# Minibinder design against a phage XkdN-like protein

The target is the phage XkdN-like protein from Bacillota bacterium.

Target sequence: MTTLPDMAGTPRIVEIKGKEYKVSPLDIDDLAEFETIVRMERNKALFRSLKDSGLENEVIAEAIGATAAKPVSIKDIDDNMGSMIGTRFLMWSALKKNHPEIKLEEMGKLITLENFEDVKKVVSELGGKAVKERKNVSRSL

Starting minibinder: MSLREEALELFEELLQEAKNSGGELEKQSAESIEEIYEVLKESGASAELILKIFKALRELVKELGEFYRKRERERERER

Structure prediction before any mutation:
């Protein structure tokens, strides 16, 4: 960490491609947006799998209808948090408060195969904590 | 117009809304929506099934659009 510990709200600092960035905690809106992204990716993956299966269009339509509206599960979130797309999105979410100039589309240039595992570890820590807190709230309600 | 044709028309309107969106995620969703639309057109899917899928995808597009517009408002405030 490159900042003084006594500053109000000590930011976490991460280094990506030789440049330092301040990351923020993920908030409820970040999680809601991520769940929407996960639902989009799940639907896309399902359709792609069904299209490649050789099934008739009527069977494909029924399968899509059965799945497209299903709530995002904790497994869906966990599976997508570790993916390249999920890691890029969640890191962007953690960067945007302190680095609003960074666009989501640019994350592919910032996060590469070379640094992916390091970035994924940061994202997993930020996302895992936020997911735990969301789950605990649901159980108490 | 039949109920099936009305449902397909709603689906096509959603596709055009997603294609014309300013948001990158909405545009990406449009690619999937278009492929699903073509499958539904070529199937024997009922109006009820088409509307069920339409509603799920409409909710997705709406949510992505709300996030995009929120980011646009935040960018404008920083000017």
């Amino acid at each position: 960490m490159t900042t003084l510990p006594d500053m109000a709200g000590t930011p976490r600092i991460v280094e990506i491609k030789g440049k330092e960035y301040k990351v923020s905690p993920l908030d409820i809106d970040d999680l809601a947006e991520f769940e929407t992204i996960v639902r989009m990716e799940r639907n896309k993956a399902l359709f792609r799998s069904l299209k490649d299966s050789g099934l008739e269009n009527e069977v494909i339509a029924e399968a899509i209808g059965a799945t497209a509206a299903k709530p995002v599960s904790i497994k869906d979130i966990d599976d997508n948090m570790g993916s390249m797309i999920g890691t890029r999105f969640l890191m962007w979410s953690a960067l945007k408060k302190n680095h609003p100039e960074i666009k989501l589309e640019e994350m592919g240039k910032l996060i590469t195969l070379e640094n992916f595992e390091d970035v994924k570890k940061v994202v997993s820590e930020l996302g895992g904590k936020a997911v735990k807190e969301r789950k605990n709230v649901s159980r108490s309600l | 117009m039949s109920l099936r044709e009305e449902a397909l028309e709603l689906f096509e309107e959603l596709l055009q809304e997603a294609k014309n969106s300013g948001g990158e995620l909405e545009k990406q969703s449009a690619e999937s929506i278009e492929e699903i639309y073509e499958v539904l057109k070529e199937s024997g899917a009922s109006a009820e099934l088409i509307l069920k899928i339409f509603k799920a995808l409409r909710e997705l597009v709406k949510e992505l659009g709300e996030f995009y517009r929120k980011r646009e408002r935040e960018r404008e405030r920083e000017r």

The structures and binding effects described here, however plausible, were computed and never measured.

## Helix 2 along the target's Phe47 and Asn57

Round 1 set E12K and S43A against the baseline, the best design so far and here the starting one: predicted binding was far weaker. The binder's Glu12, on helix 1, had no steady target contact, while its Ser43 lay against the target's Asn57 and Glu58. The variant could not be placed reliably, so contacts could not explain the drop.

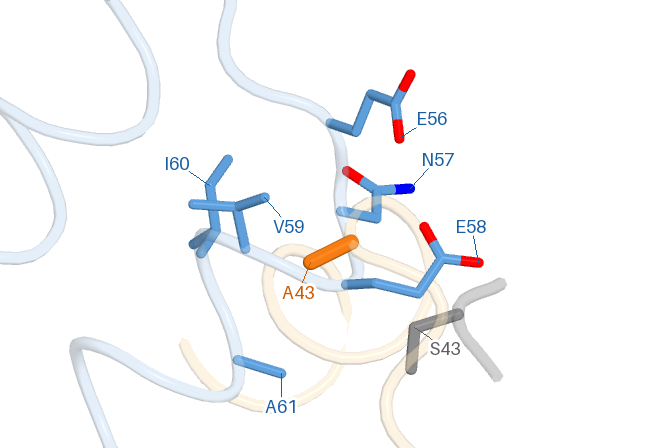
S43A overlaid on the baseline's pose near target Asn57 and Glu58, with the old side chain gray, the new one orange and target residues blue. These views use one predicted model apiece and draw its polar contacts as dashes; the description keeps to bonds found in a majority of the models.

In round 2, the variant with S32F, E42S and S43A was judged a better binder in the prediction. The binder's Ser32 had only grazed the target's Lys44, whereas Phe32 lay across Met40, Asn43, Lys44 and Phe47, a plausibly good bed for an aromatic ring. Ser42 hydrogen-bonded to the target's Asn57, which Glu42 had hardly reached, and Ala43 kept the serine's contacts. Credit could not be divided, but alanine's tolerance here cast suspicion on E12K in round 1. All three swaps entered the baseline.

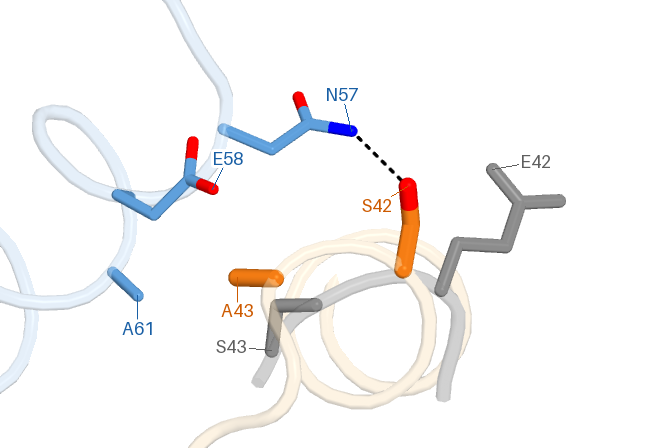
S43A and E42S beside target Asn57, Glu58 and Ala61.

The bottom line on round 3, with F32Y, E35R and R75V, was much poorer predicted binding. No dependable pose emerged. Tyrosine added a hydroxyl to the ring at binder position 32, and arginine reversed the charge of Glu35, which had rested on the target's Phe47. Either may have been disruptive, while the binder's Arg75 had no lasting contact to lose.

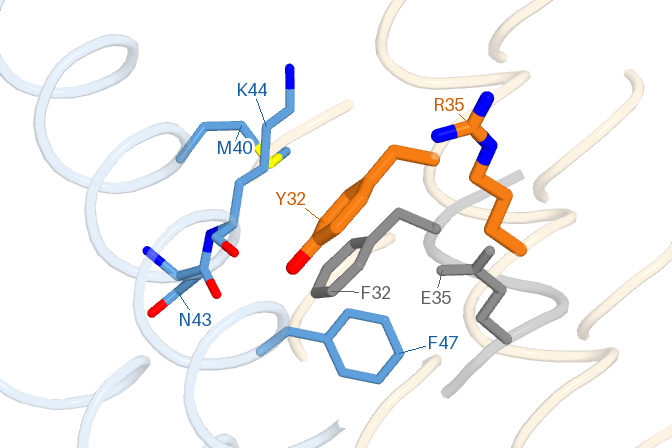
F32Y and E35R with target Met40, Asn43, Lys44 and Phe47.

With E24Q and F32S in round 4, the binder was expected to hold the target far more loosely, and its placement was uncertain. Its Glu24 had only brushed the target's Glu105, so losing the broad contact of Phe32 seemed the likelier cause. Still, the starting design had docked with Ser32, so this was an incomplete explanation.

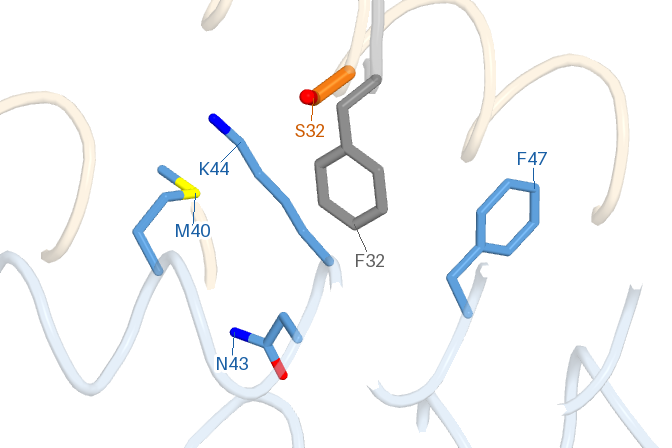
F32S overlaid on the baseline's pose at target Met40, Asn43, Lys44 and Phe47.

Round 5, I36V and L40A versus the baseline, gave stronger predicted binding. The binder's Val36 kept the target's Phe47 but gave up Ile64, and Ala40 scarcely reached the target's Ala61, where Leu40 had packed. Meanwhile, binder Val39, Leu25 and Leu49 picked up target Ala61, Leu104 and Glu62, respectively. Smaller side chains may have let the helices settle more snugly. Both swaps were carried forward.

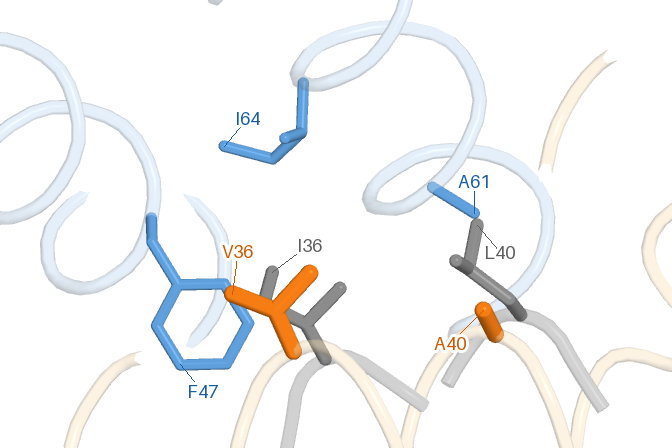
I36V and L40A facing target Phe47, Ala61 and Ile64.

## Helix 3 and the neighboring hydrophobic patch

Round 6 combined E24H, K70H and R71K, and computed binding was judged much worse, with no reliable pose. The binder's Lys70 and Arg71 had formed salt bridges with the target's Asp29 and Glu33, and Arg71 also lay on Trp92. Histidine is shorter and mostly neutral, and lysine lacks arginine's flat guanidinium group, so both pairings may have suffered. The effect of removing binder Glu24's charge near target Glu105 could not be separated.

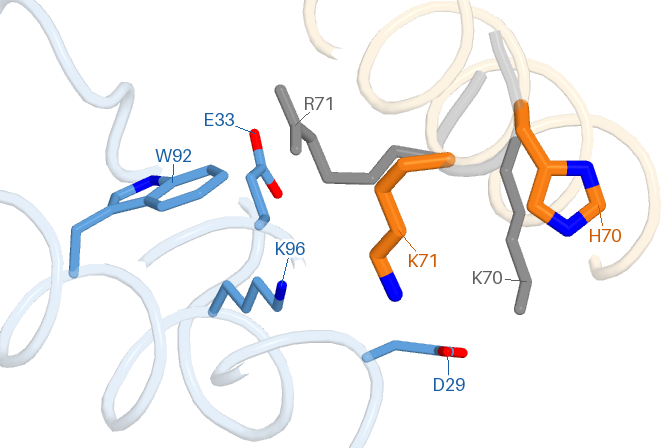
R71K and K70H overlaid on the baseline's pose near target Asp29, Glu33, Trp92 and Lys96.

For L60Q and E63D in round 7, the modelled result was sharply poorer binding. The binder's Gln60 kept leucine's contacts with target Arg39 and Met40 and added hydrogen bonds to Asn43 and the Ala68 backbone. The shorter Asp63 retained the salt bridge to target Arg39 but lost both packing and a hydrogen bond at Thr36. That loss, or the cost of burying a polar amide, may have outweighed the new bonds.

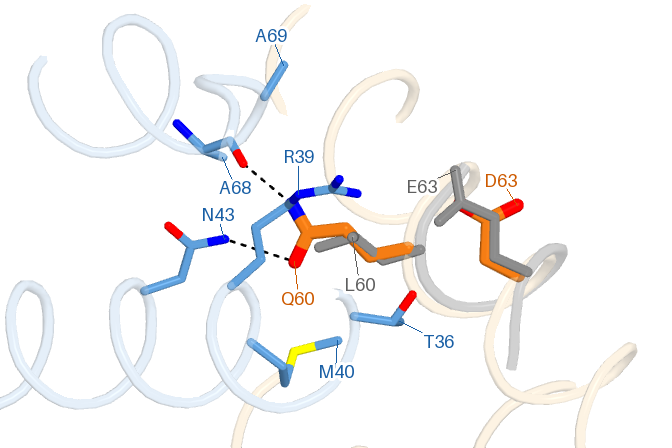
L60Q and E63D among target Thr36, Arg39, Met40, Asn43 and Ala68.

Carrying F32A and V36I in round 8, the binder was predicted to attach far more loosely and found no convincing position. Alanine could hardly cover the target's Met40-to-Phe47 patch as Phe32 had. Isoleucine, replacing the valine against target Phe47, had docked in earlier baselines, making the missing ring the stronger suspect.

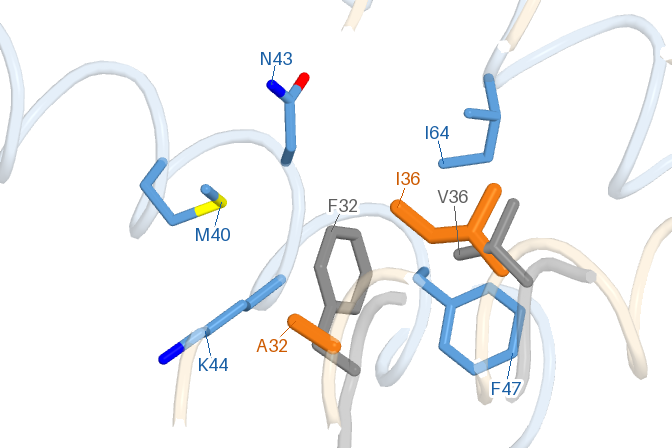
F32A and V36I overlaid on the baseline's pose near target Met40, Lys44, Phe47 and Ile64.

Round 9 compared L60I, L64V and F67Y with the baseline: far weaker in the prediction, and without a trustworthy pose. The binder's Leu60 had packed against target Arg39 and Met40, its Leu64 against Thr36, and its Phe67 against Ala32 and Glu33. Beta-branched residues change that fit and suit helices less well, and tyrosine adds a polar tip, but no single cause was established.

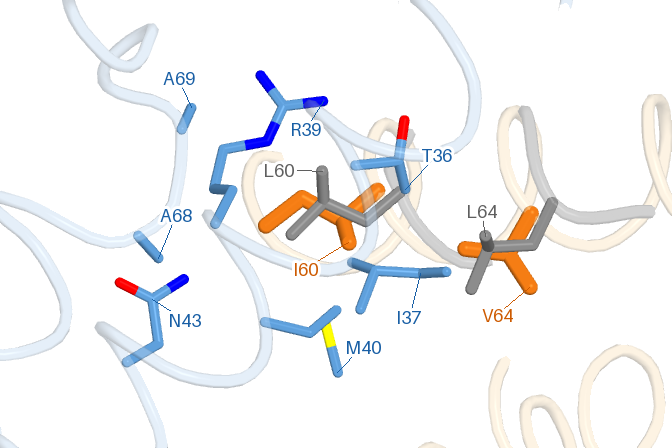
L60I and L64V near target Thr36, Ile37, Arg39 and Met40.

Round 10 tested L60F alone, and its predicted binding was judged far worse. The binder no longer docked convincingly. Since phenylalanine is also hydrophobic, the result suggested that shape mattered beside the target's Arg39 and Met40, where a rigid ring may not fit as leucine did.

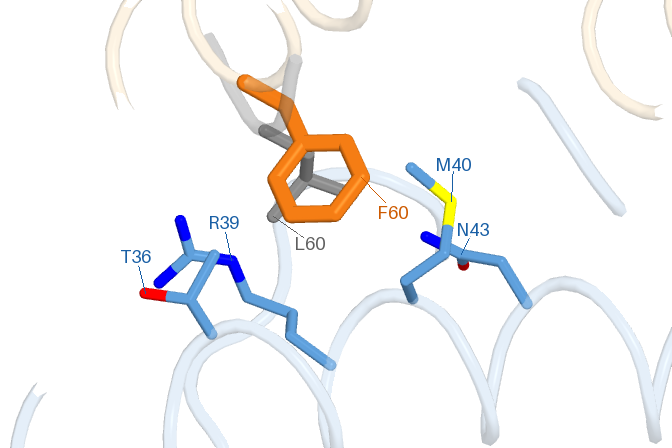
L60F overlaid on the baseline's pose at target Thr36, Arg39, Met40 and Asn43.

## Packing around the target's Phe47 to Ala69

The verdict on round 11, with F32L, V36I and S42E, was much poorer computed binding. The binder's Leu32 kept target Asn43, Lys44 and Phe47 but missed Met40. Ile36 regained the target's Ile64, and Glu42 preserved the hydrogen bond to Asn57, while binder Val39 lost target Ala61. Reduced coverage at position 32, extra bulk at 36, or both may have spoiled the fit.

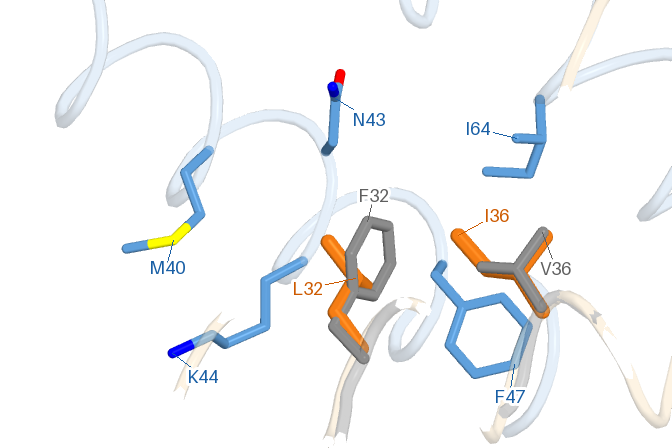
F32L and V36I against target Met40, Asn43, Lys44, Phe47 and Ile64.

With E35V, V39H and L60Q in round 12, the binder was modelled as gripping much more loosely, and its pose was unresolved. Valine could not keep binder Glu35's salt bridge to target Arg48. Histidine put a larger, polar ring where Val39 had nestled among the target's Phe47, Asn57, Ile60 and Ala61, and the binder's Leu60 again became polar. Any of these could have contributed.

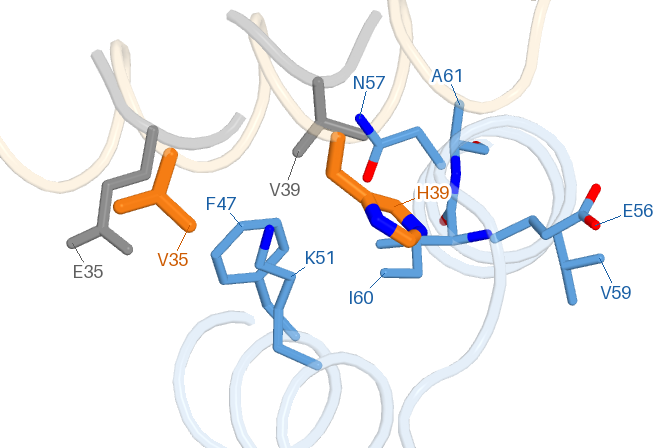
V39H and E35V overlaid on the baseline's pose near target Phe47, Asn57, Ile60 and Ala61.

Round 13, K52G and A56V against the baseline, came out far weaker in predicted binding. The binder's Gly52 lost the contact lysine had made with target Gly65, while Val56 touched target Ala68 and Ala69 just as alanine had. Glycine may have loosened helix 3, and valine may have crowded a close approach.

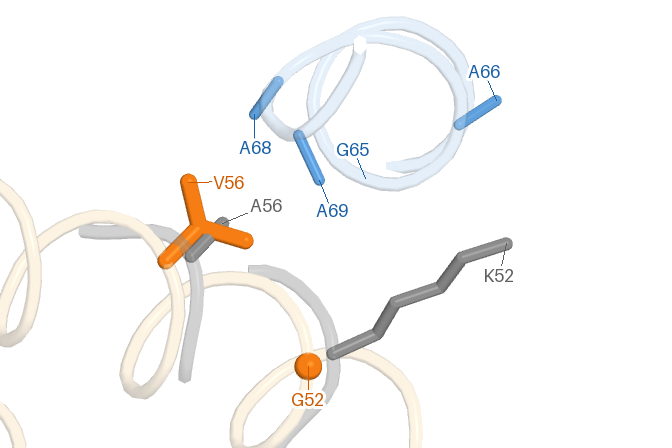
A56V and K52G opposite target Gly65, Ala66, Ala68 and Ala69.

## The start of helix 2 and its loop

The Q28E variant of round 14 was judged about equivalent to the baseline in computed binding. Both glutamine and glutamate only skimmed the target's Lys44, so the added charge apparently found no useful partner. The swap was not kept.

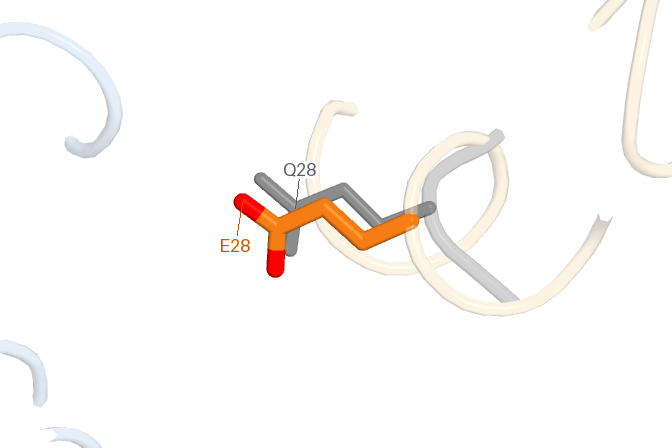
Q28E, with no target residue close enough to be drawn.

For L25N and L60Q in round 15, the upshot was greatly reduced predicted binding. The binder's Leu25 had packed against target Ile37 and Leu104, whereas the polar Asn25 held no steady contact. Gln60 made the same hydrogen bonds as in round 7 and also reached target Thr36, yet these evidently did not compensate. L60Q never appeared alone, so its own cost remained uncertain.

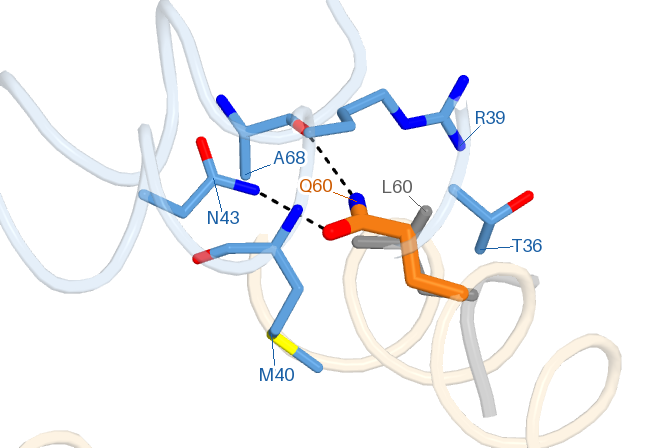
L60Q with target Thr36, Arg39, Met40, Asn43 and Ala68.

With G23D in round 16, the binder was predicted to hold the target more tightly. Neither glycine nor aspartate at this loop position touched the target steadily, so contacts did not explain the gain. Aspartate may have stiffened the loop or stabilized the start of helix 2. The swap was kept.

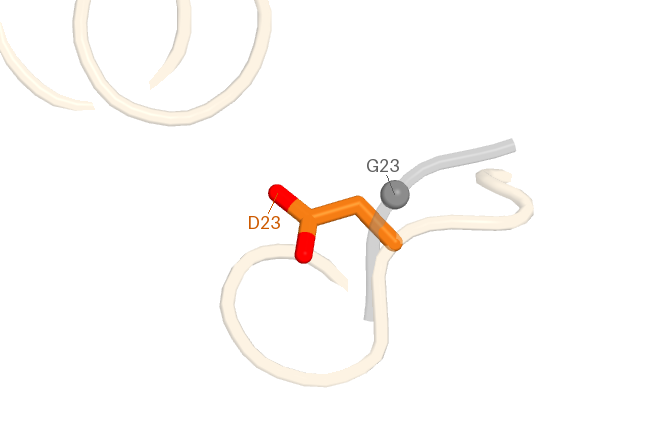
G23D, with no target residue near enough to be shown.

## The design and what the target wants

The round 16 design was the best overall, carrying G23D, S32F, I36V, L40A, E42S and S43A. It had a confidently modelled interface and was predicted to bind far better than the start.

Final minibinder: MSLREEALELFEELLQEAKNSGDELEKQSAEFIEEVYEVAKSAGASAELILKIFKALRELVKELGEFYRKRERERERER

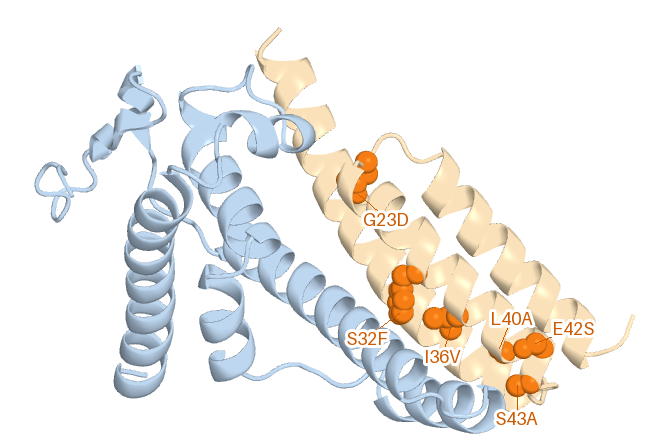
The whole final complex, with the target pale blue, the binder pale orange and side chains that differ from the start as orange spheres.

The predictions favored closely fitted hydrophobic side chains: binder Phe32 across the target's Met40-to-Phe47 patch, Leu60 against Arg39 and Met40, and Leu25 against Ile37 and Leu104. They favored compact residues at binder positions 36, 39, 40, 42, 43 and 56, and aspartate in the loop at 23. The best design also retained salt bridges from binder Glu35, Glu63, Lys70 and Arg71 to target Arg48, Arg39, Asp29 and Glu33, respectively.

The clearest thing to avoid was phenylalanine at binder position 60. Replacing Phe32, making the packing residues polar or shortening the charged ones also accompanied large predicted losses, though always alongside other swaps. Extra hydrogen bonds alone were no assurance of better predicted binding.